Biochemist: The target is an archaeal/bacterial-type peptidase C-terminal domain-containing protein from Methanosarcina.

Target sequence: MTVYDSVSQGETNLHGKYVGSGLTLLAVDLNWGDSTDSLRLKIYTPSGSVLGSYYDNADGAIDGRILLNIQNSNGIEPGTWKYEVYGYRVTGTEDYTI

Starting nanobody, numbered sequentially along the chain: QVQLVESGGGLVQAGGSLRLSCAASESISSFGSMGWFRQAPGPEREFVATIARPYIITYYRNSVKGRFTISRDNAKNTVYLQMNNMKPEDTAVYYCAAGRKNSLGGLGFYDYWGQGTQVTVSS

The predicted pose of the binder on its target:
């Protein structure tokens, strides 16, 4: 389910995503569509471990979207995953979907 | 000392396919992330794709999504970039990179780099 929200400079929003047993692919699609603002995505597993931190891109070509595929043929940890959206460089308020 | 060696570059017609290989001198399971960058004429290498641990975490530059696929073969100590439906704008020197961290960030997250392999897409 797509969630609509917004974030300002230096602000952090947290979103939960329930993952059922048996899922082998979890797609995370953070999209703000605005190449002039930068957001950071941080992903926590249900057990509380940090999976990683992700920026729009590493090459200076900011396109306003972070799309990740998380795969495990033995299954993705079931439970509530958490997505932390941080306003890394934002003028005013930035709308996004996740 | 870690060495990364790219291969598989060359000339391809627009719409064609190439597969790049990156062979590592040590077990690739010791890296948190590996990826491909490219540099066309200009000052900056640009991100293309990454594959990271734990799980299999893949992330692609938006302009290559659906056309390029990154994968790895731990038994062969090799990471691949399958490039389909290639376009003239894909022309660049492609570099393999590896880092101990499992996060995607700027170029500084990658400690080890290959020598590069030229890919040319003609129209």

Structural biologist: All the structures and the effects of the mutations are computed predictions rather than measurements.

Biochemist: What do L107R and G108E do in the nanobody's CDR3 loop?

Structural biologist: The calculation is essentially indifferent, so the starting design stays. Neither original residue has a steady contact with the target. Arg107 gains a backbone hydrogen bond with the target's Asp59, while Glu108 finds no lasting partner. A new contact alone need not improve a design.

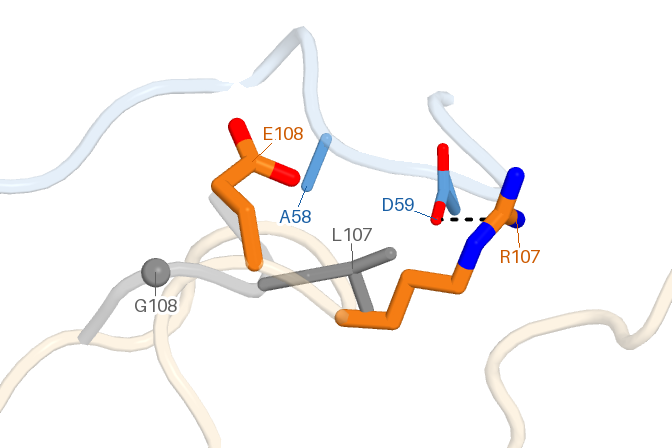
L107R and G108E near the target's Ala58 and Asp59, with old side chains gray, new ones orange and target residues blue. The close-ups each come from a single predicted structure, whose polar contacts are dashed; the text follows the consensus of the predictions, so the two can differ.

Biochemist: How about I56Y and T58M in CDR2, with L104V in CDR3?

Structural biologist: That variant is predicted to bind worse. Originally, positions 56 and 58 pair their backbones with the target's Gln71 and Asn69, and Leu104 rests against its Tyr54. The variant has no reliable placement, so I can't tell which mutation is responsible.

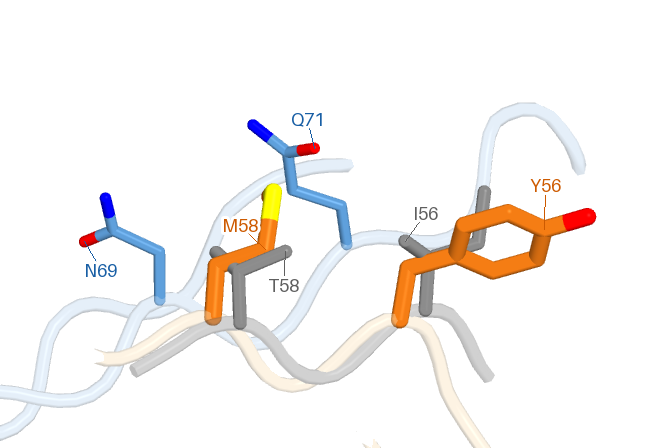
T58M and I56Y beside the target's Asn69 and Gln71.

Biochemist: What happens with I57T, T58Y and S103H?

Structural biologist: These are disfavored, and the binding mode is uncertain. Ile57 normally nestles against the target's Leu51 and Ile70, which a smaller, polar threonine may cover poorly. However, Thr58 and Ser103 both hydrogen-bond to the target's backbone, so replacing them could also matter.

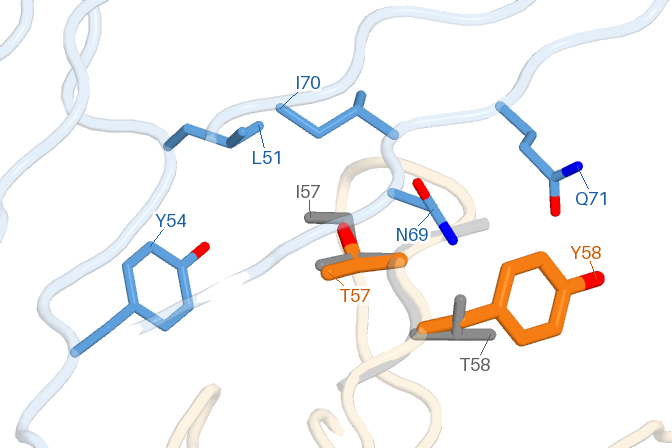
I57T and T58Y, overlaid on the earlier pose, near the target's Leu51, Ile70 and Asn69.

Biochemist: And Y55D with Y59E in CDR2?

Structural biologist: Predicted binding is far worse, with no dependable arrangement of the complex. The binder's Tyr55 lies against the target's Leu51, Ile70, Asn72, Ile76 and Trp81, while Tyr59 covers its Ile66, Leu67 and Leu68. These surfaces are mostly hydrophobic, and burying carboxylates there probably costs too much in lost hydration.

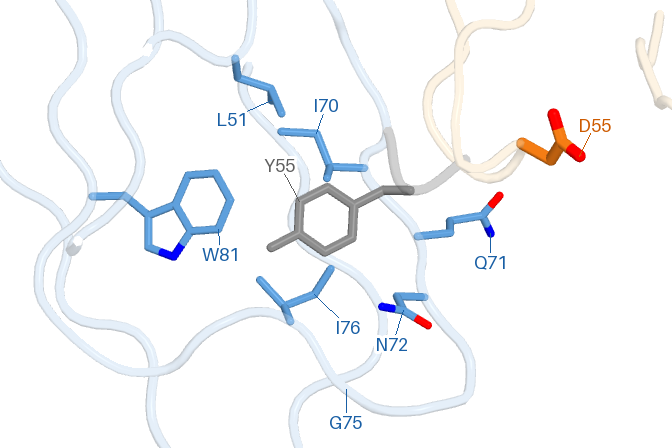
Y55D, overlaid on the earlier pose, among the target's Leu51, Ile70, Ile76 and Trp81.

Biochemist: What about Y55H with G105W?

Structural biologist: The calculation disfavors the pair and cannot settle on a pose. Histidine is smaller and more polar than tyrosine, so it may fill that hydrophobic site less well. CDR3's Gly105 only grazes the target's Tyr55 and Ala58, but tryptophan there could crowd the loop.

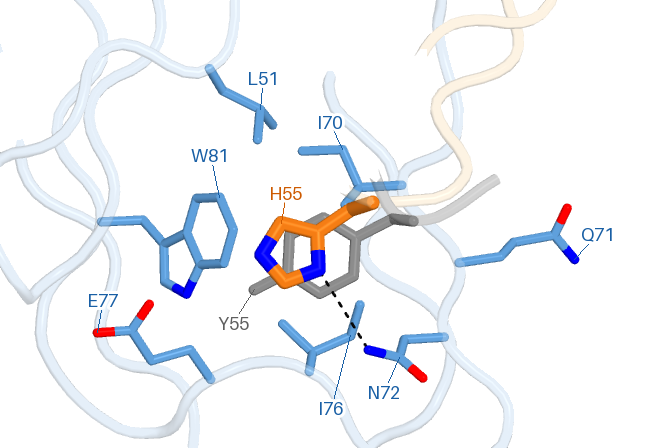
Y55H near the target's Leu51, Ile70, Ile76 and Trp81.

Biochemist: How do I56T, Y59R and S103E fare?

Structural biologist: They are predicted to bind far better, and become the best design so far. Thr56 keeps the backbone pairing with the target's Gln71 and now also leans on that residue. Arg59 still lies along the target's Ile66 and Leu68, and adds a hydrogen bond to the backbone of the target's Tyr55. Arginine's long hydrocarbon stem and polar tip plausibly suit that double job.

Glu103 gives up serine's hydrogen bond to the target's Ser53, while the binder's own Tyr55 gains one to the backbone of the target's Glu77. The credit belongs to the mutations as a set.

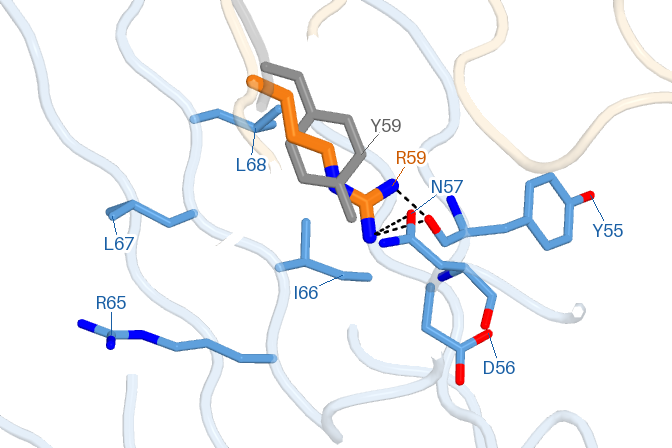
Y59R beside the target's Tyr55, Ile66, Leu67 and Leu68.

Biochemist: Suppose that design takes T58L, L107R and G108E.

Structural biologist: The calculation favors this, and all three carry forward. Leu58 retains the backbone pairing with the target's Asn69, and Glu108 still lacks a steady partner. Where Leu107 only brushed the target's Asp59, Arg107 forms a salt bridge. The binder's Asn102 gains a backbone pairing with the target's Ser53, and its Lys65 no longer sits near the like-charged Arg65 of the target, though Ile57 loses contact with the target's Leu68.

Better charge matching may help. But L107R and G108E were neutral earlier, so the gain could depend on Leu58 or on the previous round's mutations.

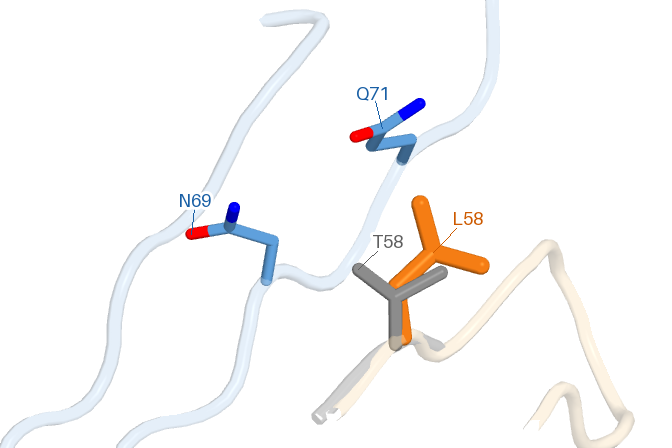
T58L next to the target's Asn69 and Gln71.

Biochemist: What comes of E103N, E108H and F109Y in CDR3?

Structural biologist: Binding is predicted to be worse. Position 103 still only skims the target's Ser53, and 108 has no steady contact. Phe109 rested on the target's Tyr55, whereas Tyr109 hardly reaches it. The binder's Asn102 and Leu104 also lose their backbone bonds to the target's Ser53, suggesting that the loop shifts.

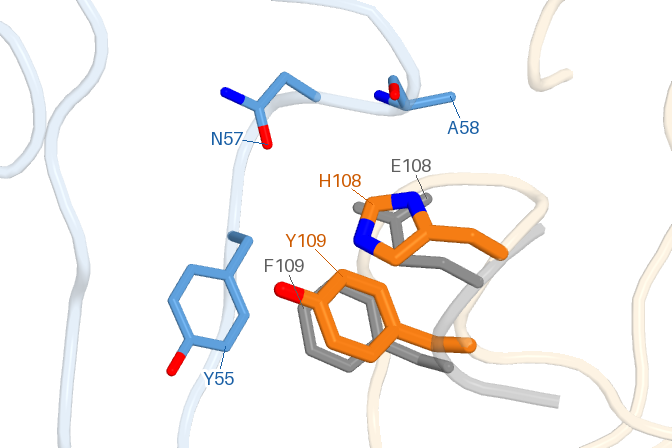
F109Y and E108H near the target's Tyr55, Asn57 and Ala58.

Biochemist: And K101G with L104Q, in the same loop?

Structural biologist: This pair is favored and joins the best design so far. Position 101 has no steady target contact either way. Like leucine, Gln104 pairs its backbone with the target's Ser53 and Tyr55 and lies against its Tyr54. Nearby, Asn102 trades a hydrogen bond to the target's Leu51 for contact with its Gly52, and Arg107 settles against its Asp59. Glycine may let the loop seat more comfortably, but the contacts don't clearly explain the gain.

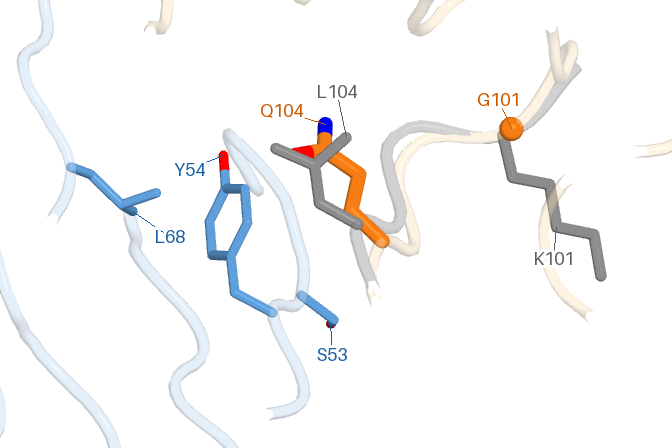
L104Q and K101G with the target's Ser53, Tyr54 and Leu68.

Biochemist: Where do P54V, E103R and F109Y lead?

Structural biologist: To much worse predicted binding, without a trustworthy pose. Pro54 touches the target's Leu51 and may brace CDR2, while E103R reverses a charge near the target's Ser53 and Tyr55. F109Y again alters the ring that rests on the target's Tyr55, but it is never tested alone.

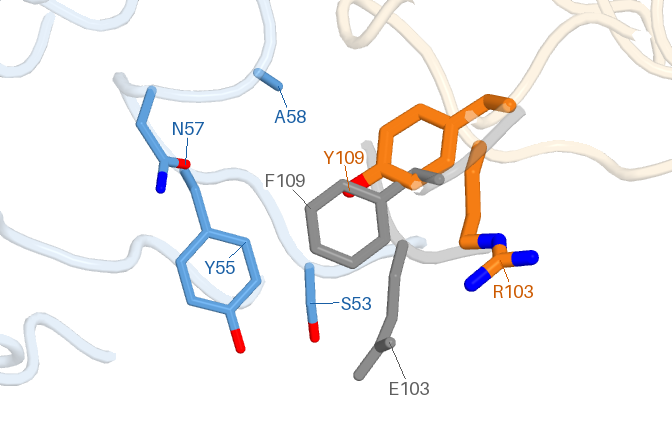
F109Y and E103R near the target's Ser53 and Tyr55.

Biochemist: What about R59K and N102Y?

Structural biologist: The calculation strongly disfavors them and finds no convincing placement. Lysine keeps the charge but lacks arginine's broad, flat tip, so it may not reproduce the bond to the target's Tyr55 backbone. Asn102 sits close against the target's Gly52 and Ser53, where tyrosine may be too bulky.

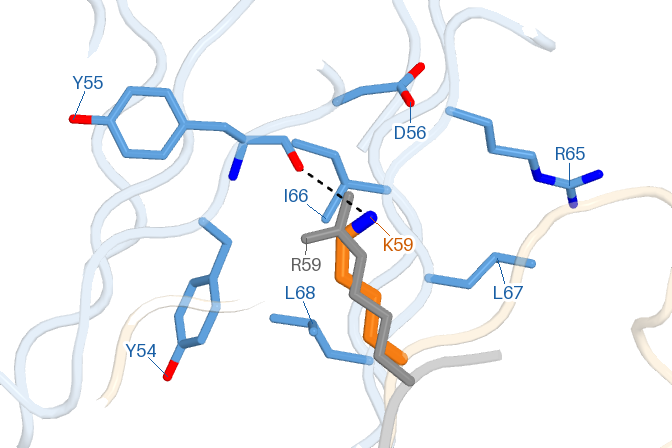
R59K beside the target's Tyr55, Ile66 and Leu68.

Biochemist: How does the design respond to Y55F, Q104Y and R107Y?

Structural biologist: It is predicted to bind far worse. Phe55 keeps only the contact with the target's Asn72, losing the hydrophobic cluster and the bond to its Glu77 backbone. The tyrosine hydroxyl may therefore help hold the ring in place. Tyr104 preserves glutamine's contacts, but Tyr107 lets go of the target's Asp59 and Asn102 leaves its Gly52, so the hydroxyl may be only part of the story.

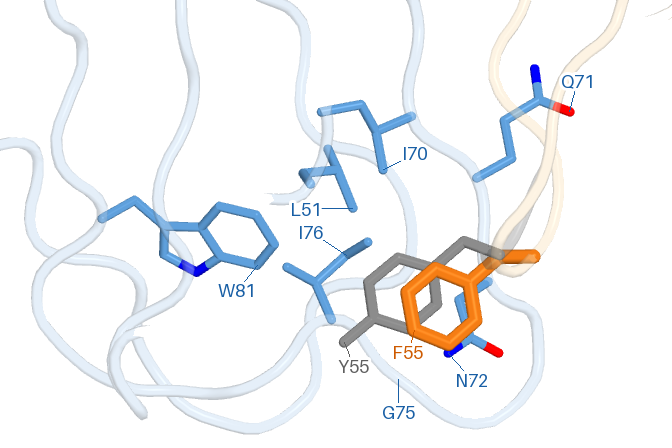
Y55F among the target's Leu51, Ile70, Asn72, Ile76 and Trp81.

Biochemist: And L58I with F109G?

Structural biologist: These are heavily disfavored. Ile58 keeps the backbone pairing with the target's Asn69, but Gly109 has no ring to lay on the target's Tyr55. The binder also loses its hydrogen bonds to the target's Glu77 from Tyr55 and to its Ser53 from Asn102, along with Arg107's packing. Phe109 may support the wider interface, although isoleucine could contribute to the loss.

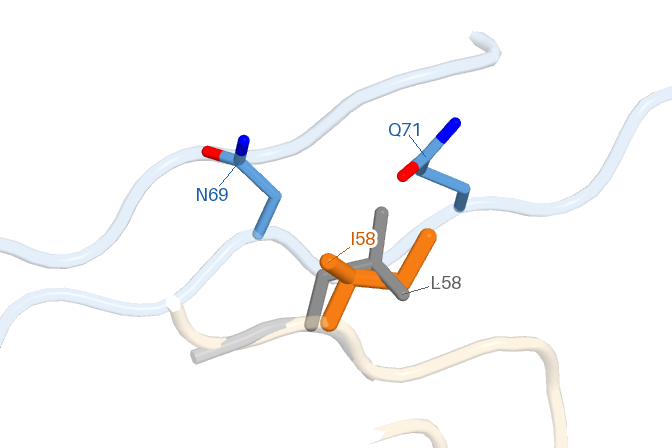
L58I beside the target's Asn69 and Gln71.

Biochemist: What do G105D and R107G do?

Structural biologist: Predicted binding becomes far worse. Asp105 makes more contact than glycine, touching the target's Tyr54 and Tyr55 and hydrogen-bonding to the latter's backbone. But Gly107 abandons the target's Asp59, and CDR2 loses contacts with the target's Leu51, Ile66 and Glu77. A local gain seems to come at the expense of the overall fit.

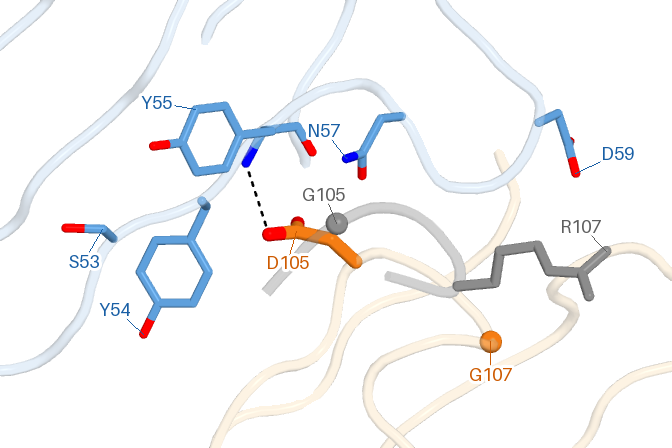
G105D and R107G near the target's Tyr54, Tyr55 and Asp59.

Biochemist: How about Y55N and L58M?

Structural biologist: The calculation disfavors them by a wide margin. Asn55 touches the target's Ile70 and hydrogen-bonds to its Asn72, but no longer reaches Leu51, Ile76, Trp81 or Glu77. Met58 keeps its backbone pairing and adds packing on the target's Asn69 and Gln71. This and scattered gains elsewhere apparently cannot make up for the missing ring and the loss of Arg107's packing.

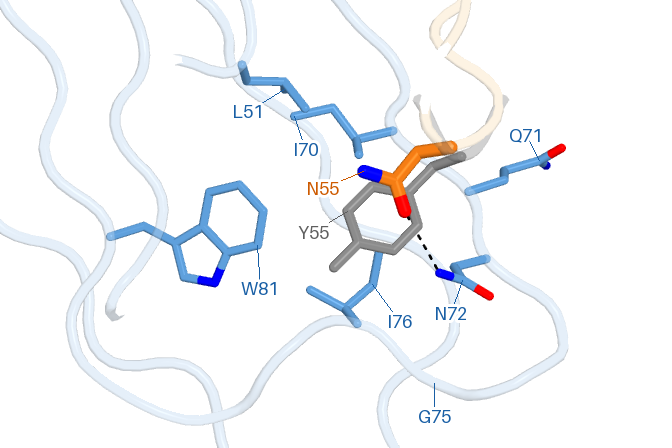
Y55N among the target's Leu51, Ile70, Asn72, Ile76 and Trp81.

Biochemist: And R59D with Q104V?

Structural biologist: That variant is predicted to bind worse. Asp59 in the binder still touches the target's Leu68, but loses Ile66 and the bond to the target's Tyr55 backbone, probably because it is short and oppositely charged. Val104 retains glutamine's contacts. Lys65 leaves the target's Leu67, and new contacts from Ile57 and Glu103 do not appear to compensate.

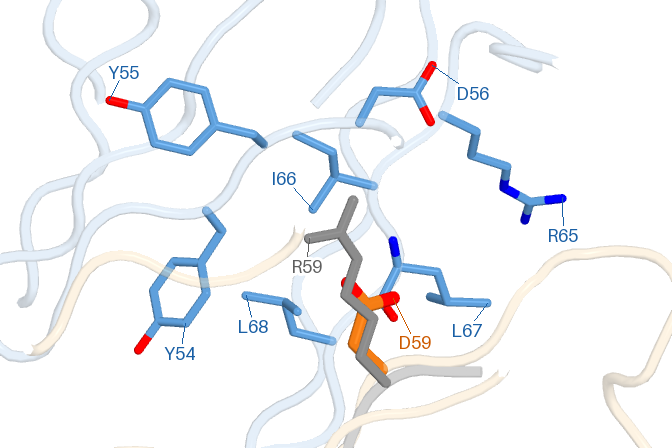
R59D near the target's Tyr55, Ile66 and Leu68.

Biochemist: Which design comes out best overall?

Structural biologist: The one carrying I56T, T58L, Y59R, K101G, S103E, L104Q, L107R and G108E. It is predicted to bind far better than the start, with a confidently modelled interface.

Final sequence: QVQLVESGGGLVQAGGSLRLSCAASESISSFGSMGWFRQAPGPEREFVATIARPYTILRYRNSVKGRFTISRDNAKNTVYLQMNNMKPEDTAVYYCAAGRGNEQGGREFYDYWGQGTQVTVSS

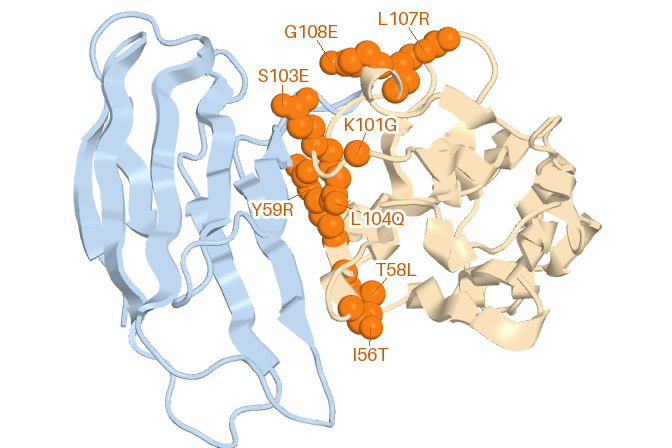
The final complex, with the target pale blue, the binder pale orange and the mutated side chains as orange spheres.

Biochemist: So what does this target want from a binder?

Structural biologist: The predictions favor loops that pair backbone to backbone with its strands: positions 56 and 58 with the target's Gln71 and Asn69, and positions 102 and 104 with its Ser53 and Tyr55. Threonine, leucine, asparagine and glutamine fill those positions respectively, though the pairing at 56, 58 and 104 survives other side chains.

In CDR2, they favor Tyr55 against the target's Leu51, Ile70, Ile76 and Trp81, with hydrophobic Pro54 and Ile57 alongside. Arginine suits position 59, covering the target's Ile66 and Leu68 while reaching a backbone partner. In CDR3, they favor Arg107 at the target's Asp59 and Phe109 on its Tyr55. Glu108 hydrogen-bonds to the target's Asn57 in the final model, and glycine remains at 105.

The predictions argue against replacing the binder's Tyr55, even with phenylalanine, putting acidic residues at 59, adding bulk at 102 or 105, or giving up Arg107 or Phe109. Since every round combines mutations, these preferences are inferred from patterns rather than isolated effects.